The target is an NYN domain-containing protein from Corynebacterium.

Target sequence: MTTRKIALIDIENFNGGPIATPGQAQWCRTMLEQWIKPAADEHIVVAADVTSVTNIDLVWPGIRILAGYGENGADLRLLKVMEENLPERFTGMTLVSKDRIFAEKVSDLAGQGLPTHVYSWPQALAKRLRFAATEVTTSMNYNFSPDYRKAA

Starting binder sequence: MIRKEELDEKDRRIIEELEKLEKEIESTDRYAVKYGDKDAFDRVAKLTQENRKLAIEFDRRLIKKLEARQ

Every structure here is predicted, and every verdict on binding is computed from those structures rather than measured.

Is predicted binding lower or higher after the binder edit L66F? Lower. L66, in the binder's second helix, only grazes the target's T51, and the larger phenylalanine finds no lasting contact. A salt bridge appears elsewhere, between the binder's E19 and the target's R77, without rescuing the variant. So small a lost contact hardly explains the decline. The starting design remains the parent, the best design so far, on which the next edit is made.

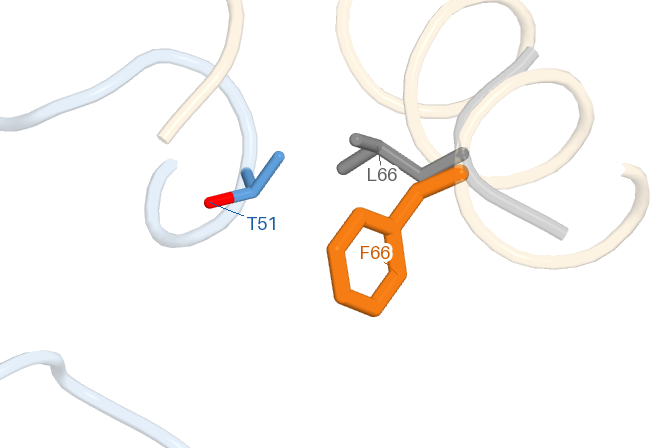
L66F beside the target's T51, with the old side chain in gray, the new one in orange and target residues in blue. Dashes in these pictures mark polar contacts in a single prediction; a bond that most other predictions lack is treated as absent in the text.

Is the I25E variant worth pursuing for binding? No, it is predicted to bind far worse. I25, in the binder's first helix, rests against the target's R64. Glutamate keeps that contact and adds a salt bridge to the same arginine, which sounds attractive. But arginine also has a long nonpolar stem, and covering it with isoleucine may be worth more than a charge pair that must give up surrounding water to form.

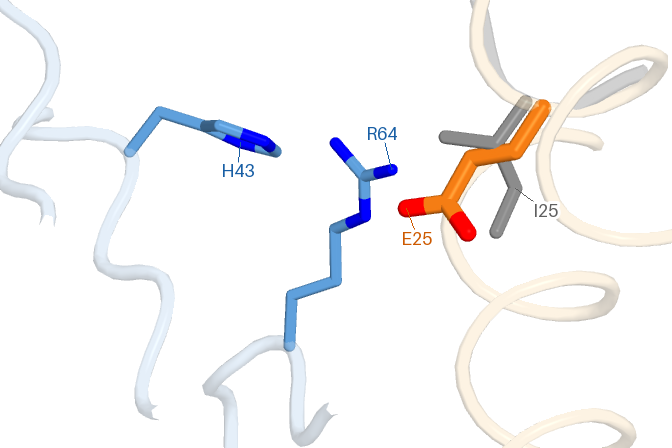
I25E with the target's H43 and R64.

What is R52Y likely to do to binding? Likely diminish it severely. From the second helix, the binder's R52 hydrogen-bonds to the backbone of the target's D57, W60 and I63, forms a salt bridge with D57 and lies against I65. With tyrosine, the prediction cannot place the binder with confidence. A neutral ring bearing one hydroxyl presumably cannot replace a charged group that donates hydrogen bonds in several directions.

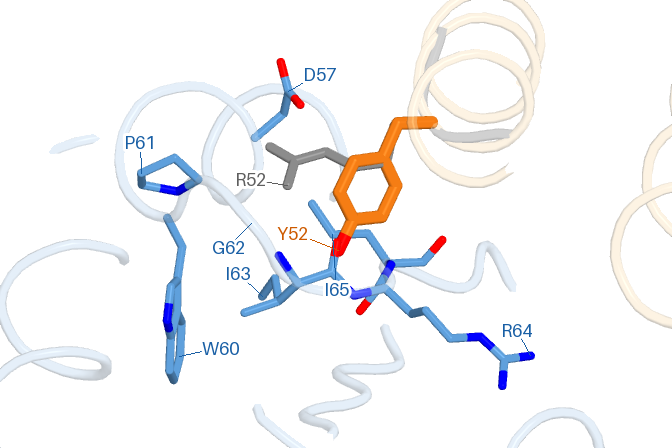
R52Y, laid onto the parent's pose, with the target's D57, W60, I63 and I65 among the residues drawn.

Is the E22Y variant predicted to bind the target more strongly? No, it appears to bind much more weakly. E22, in the binder's first helix, touches the target's L66 and pairs with its R77. The tyrosine variant has no reliable bound arrangement, so there are no new contacts to read. Either the missing negative charge or the bulk of the ring could be responsible.

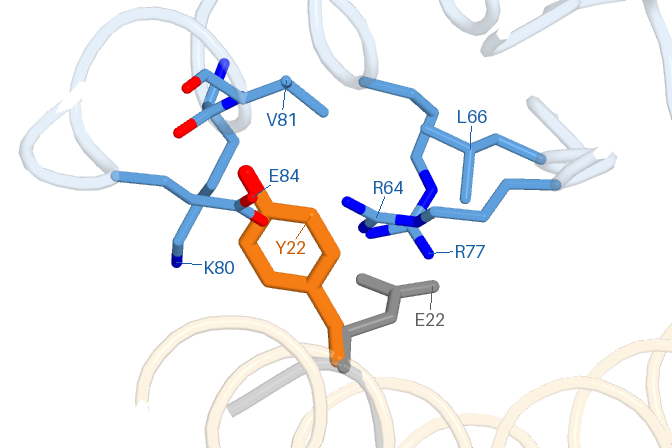
E22Y, laid onto the parent's pose, near target residues including L66 and R77.

Weaker or stronger in the prediction: the binder with L7W? Much weaker. L7 sits in the binder's opening loop and leans on the target's Y69, while tryptophan holds no consistent contact. The losses spread: the binder's I2 gives up its backbone hydrogen bond to the target's G70, and its E22 and I25 no longer pack against the target's L66 and R64. The binder's D59 does pick up the target's V53, but the pattern suggests that the oversized ring disturbs how the whole binder sits.

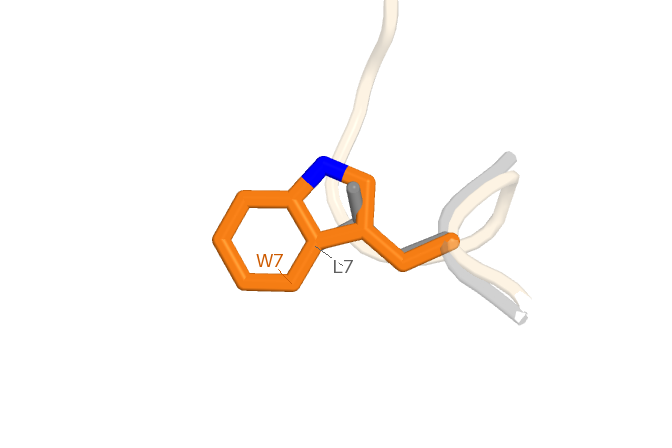
L7W, with the old binder laid onto the new pose and no target residue near enough to draw.

May I ask whether F58I is bad news for predicted binding? Yes, very bad news. F58, in the binder's second helix, lies against the target's V50 and Y69. With isoleucine, no trustworthy complex emerges. Both side chains are hydrophobic, so the likely difference is shape: a broad, flat ring can span a valine and a tyrosine where a shorter, branched chain may not.

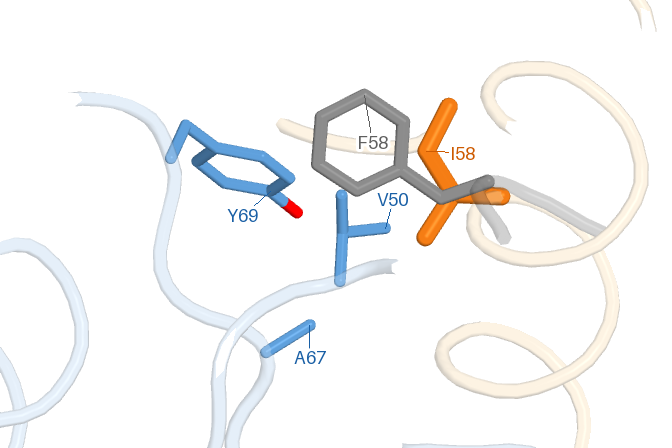
F58I with the target's V50, A67 and Y69.

Does I56V leave predicted binding lower or higher? Higher. This position in the binder's second helix sits against the target's D57 both before and after the edit. Valine is one carbon smaller and may fit more comfortably beside the aspartate, which also pairs with the binder's R52, although the unchanged contact does not establish a cause. I56V is carried forward, and this variant becomes the parent.

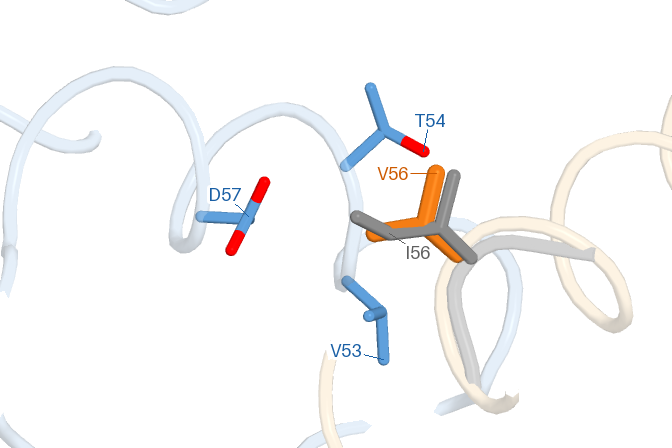
I56V with the target's V53, T54 and D57.

Is the T48I variant worth pursuing? Not for binding, which is predicted to stay about the same. The binder's T48, in the second helix, touches the target's R64, and so does isoleucine. Elsewhere, the binder's M1 settles against the target's G70. The threonine hydroxyl seems dispensable, yet extra nonpolar surface brings no evident reward, so the parent keeps T48.

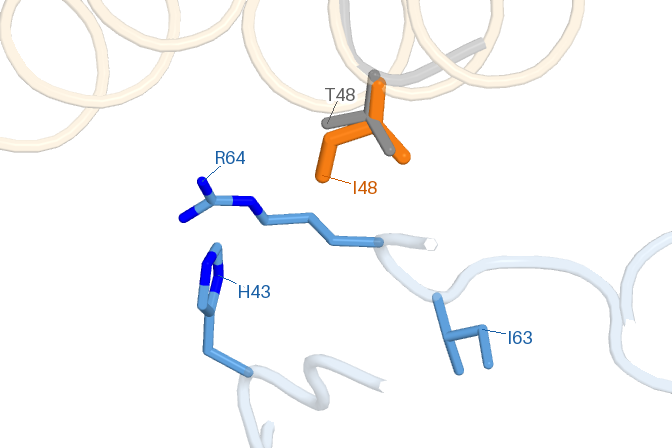
T48I with the target's H43, I63 and R64.

What is E22L likely to do to binding? Likely diminish it greatly. Leucine might seem a natural partner for the target's L66, but it cannot make the glutamate's salt bridge to the target's R77, and the binder again has no dependable placement. Since both an aromatic and a smaller aliphatic side chain fare badly here, the lost charge is a more convincing explanation than bulk alone.

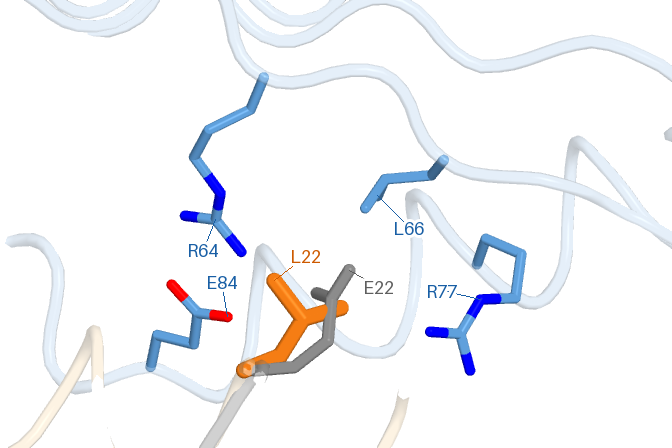
E22L, laid onto the parent's pose, with the target's R64, L66, R77 and E84.

Is I25E predicted to bind more strongly when made on the parent carrying V56? No, it appears to bind more weakly. Glutamate once more packs on the target's R64 and adds a salt bridge, while the binder's M1 and D59 gain contacts with the target's G70 and V53. The setback is less severe than before, but its direction agrees across both backgrounds. This spot seems to prefer a nonpolar side chain despite the positive charge opposite.

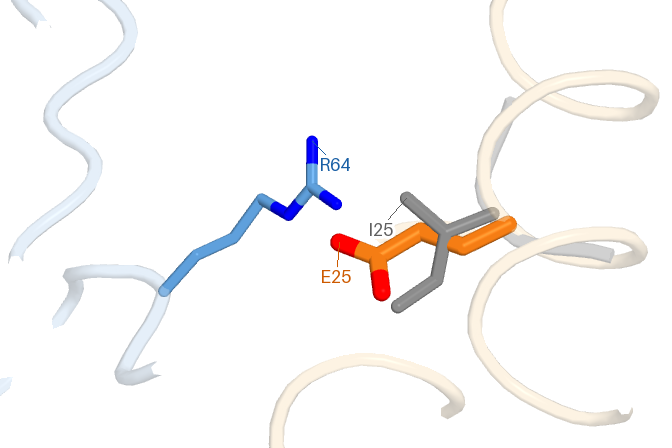
I25E with the target's R64.

Weaker or stronger, as modelled: the binder with R3Y? Neither. Position 3 lies in the binder's opening loop, and neither arginine nor tyrosine engages the target in a sustained way. A large change in chemistry probably matters little when the side chain has no partner, and the edit is left behind.

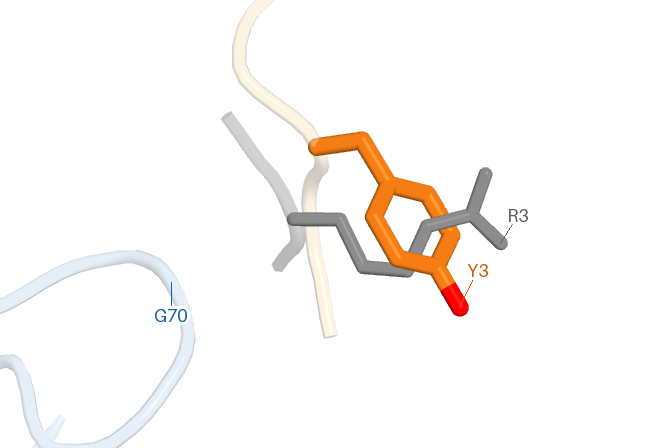
R3Y near the target's G70.

Is R52K, if I may ask, bad news for predicted binding? Yes, it is. Lysine keeps the salt bridge to the target's D57 and packs against D57 and I65, but the hydrogen bonds to the target's backbone disappear. Farther away, the binder's R30 loses its salt bridge to the target's E88. Positive charge appears to do only part of the job at position 52, with the rest probably depending on arginine's flat, forked tip.

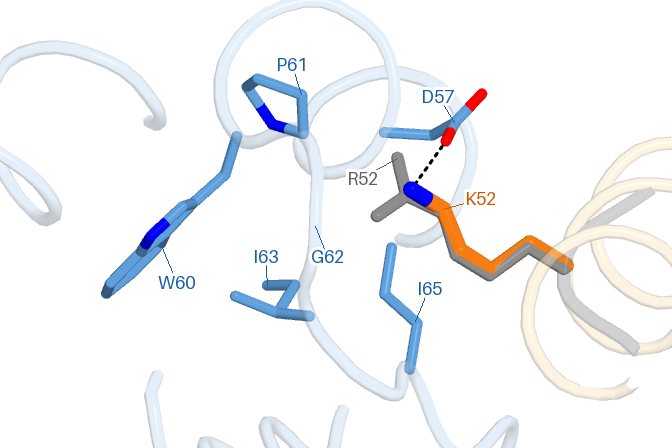
R52K among target residues including D57, W60, I63 and I65.

Is computed binding lower or higher after R30I? Far lower. R30, in the binder's first helix, forms a salt bridge with the target's E88 and lies along its R89. The isoleucine variant cannot be positioned on the target with any certainty. It lacks both the charge and the reach of arginine, and either could matter in securing this end of the helix.

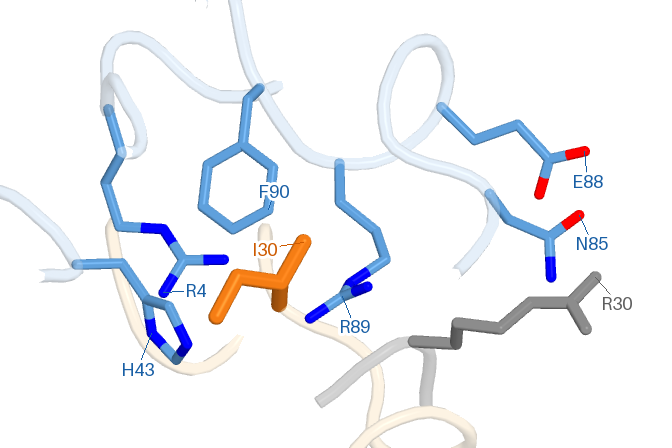
R30I, laid onto the parent's pose, near target residues including N85, E88 and R89.

Is the binder's K4R variant worth pursuing? Not for binding; the prediction is essentially unchanged. K4, in the opening loop, touches the target's Y69, whereas arginine makes no persistent contact. That this goes unpenalized suggests the lysine contact contributes little. The parent stays as it is.

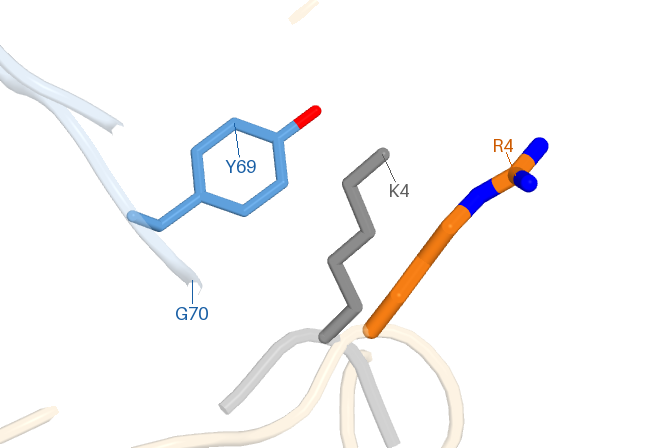
The binder's K4R with the target's Y69 and G70.

What is V56A likely to do to binding? Likely diminish it. Valine packs against the target's D57, but alanine only brushes V53, T54 and D57. The binder's M1 gains contact with the target's G70 without offsetting this. Position 56 seems to have a preferred size, with isoleucine a little too large and alanine too small to fill the space.

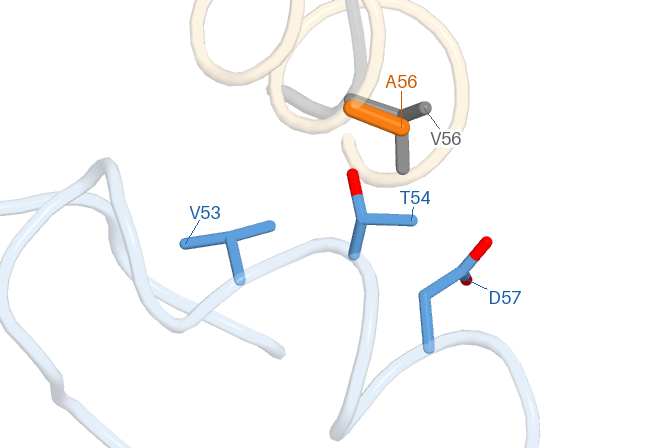
V56A with the target's V53, T54 and D57.

Is the I2W variant predicted to bind more strongly? No, it appears to bind more weakly. In the parent, I2 of the binder's opening loop makes only glancing contact with the target's G70. Tryptophan hydrogen-bonds to the target's D49 and packs against D49, V50, Y69 and G70. These contacts do not account for the result, and they warn us that a busier interface need not be a more favorable one.

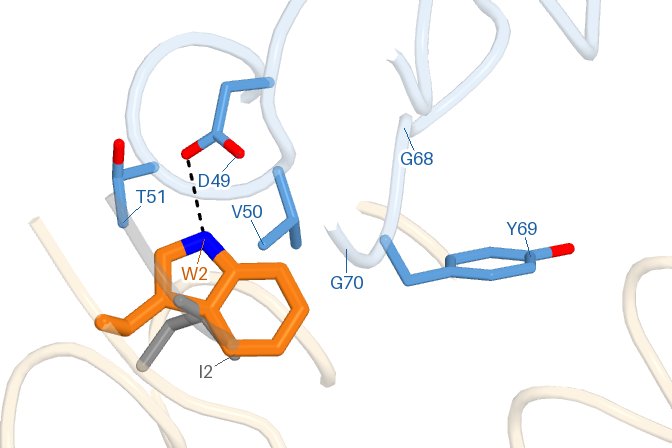
I2W near target residues including D49, V50, Y69 and G70.

Weaker or stronger in the model: the binder with F58Y? Weaker. Tyrosine keeps the contact with the target's Y69 but trades V50 for A67, while the binder's D59 gains the target's V53. The added hydroxyl may push the ring away from its nonpolar seat. Taken with F58I, this suggests that the site favors a side chain that is both aromatic and wholly nonpolar.

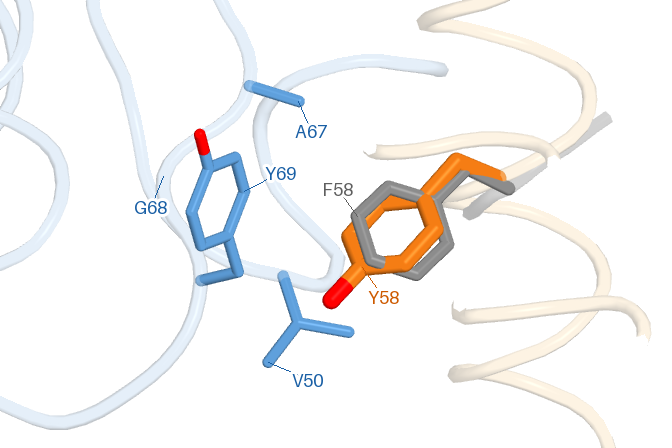
F58Y with the target's V50, A67, G68 and Y69.

Would you say the binder edit I63V is bad news for predicted binding? It is neither good nor bad. Late in the second helix, both isoleucine and valine rest on the target's T51. The binder's M1 gains the target's G70, and its V33 loses the target's T2. The smaller side chain seems sufficient but offers no advantage, so the parent retains I63.

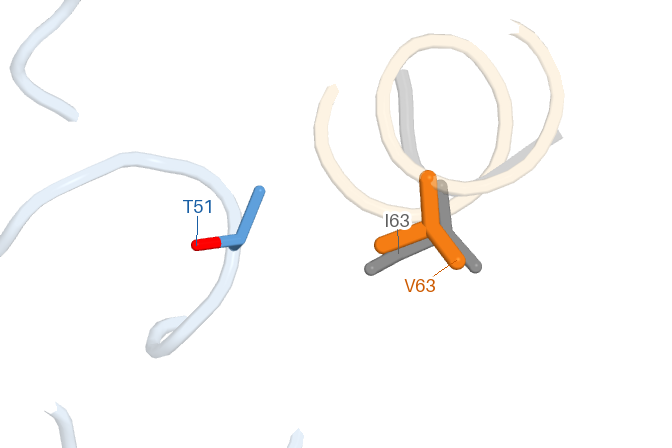
The binder's I63V with the target's T51.

Is predicted binding lower or higher after L62A? Higher. In the binder's second helix, alanine maintains leucine's contact with the target's V50. The binder's F58, one turn away, now also reaches the target's A67, and its M1 touches G70. Removing bulk may let the helix and its phenylalanine settle more snugly. The M1 contact is a poor explanation, since it also appears in variants that fare no better or worse. L62A is carried forward.

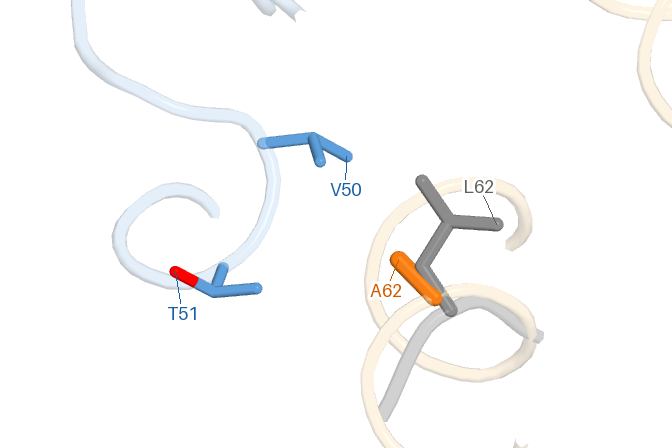
L62A with the target's V50 and T51.

The best design overall combines I56V and L62A, and it is predicted to bind far better than the starting design, with a confidently modelled interface.

Final binder sequence: MIRKEELDEKDRRIIEELEKLEKEIESTDRYAVKYGDKDAFDRVAKLTQENRKLAVEFDRRAIKKLEARQ

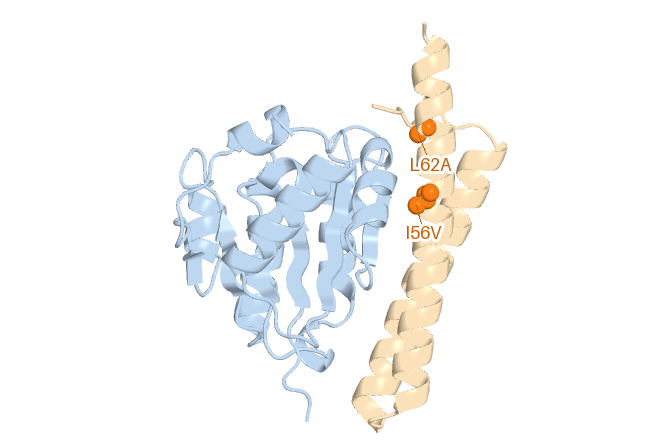
The whole final complex, with the target in pale blue, the binder in pale orange and the side chains that differ from the start as orange spheres.

So what does this target want from a binder? The predictions favor keeping the charged anchors: arginine at binder position 52 for the target's D57 and nearby backbone, glutamate at 22 for the target's R77, and arginine at 30 for its E88. They favor phenylalanine at 58 against the target's V50, A67 and Y69, leucine at 7 against its Y69, and isoleucine at 25 along its R64. The binder's D29, paired with the target's R4 and R89, and its D59, hydrogen-bonded to V53 and T54, also belong to the modelled interface, though neither is tested by an edit.

Along the second helix, predicted binding benefits from modest side chains, with valine at 56 and alanine at 62, while positions 3, 4, 48 and 63 tolerate the substitutions tried. The predictions argue against replacing the charged anchors, even with lysine at 52, against shrinking 56 to alanine, against glutamate at 25, and against the large aromatic replacements tried at 2, 7 and 66.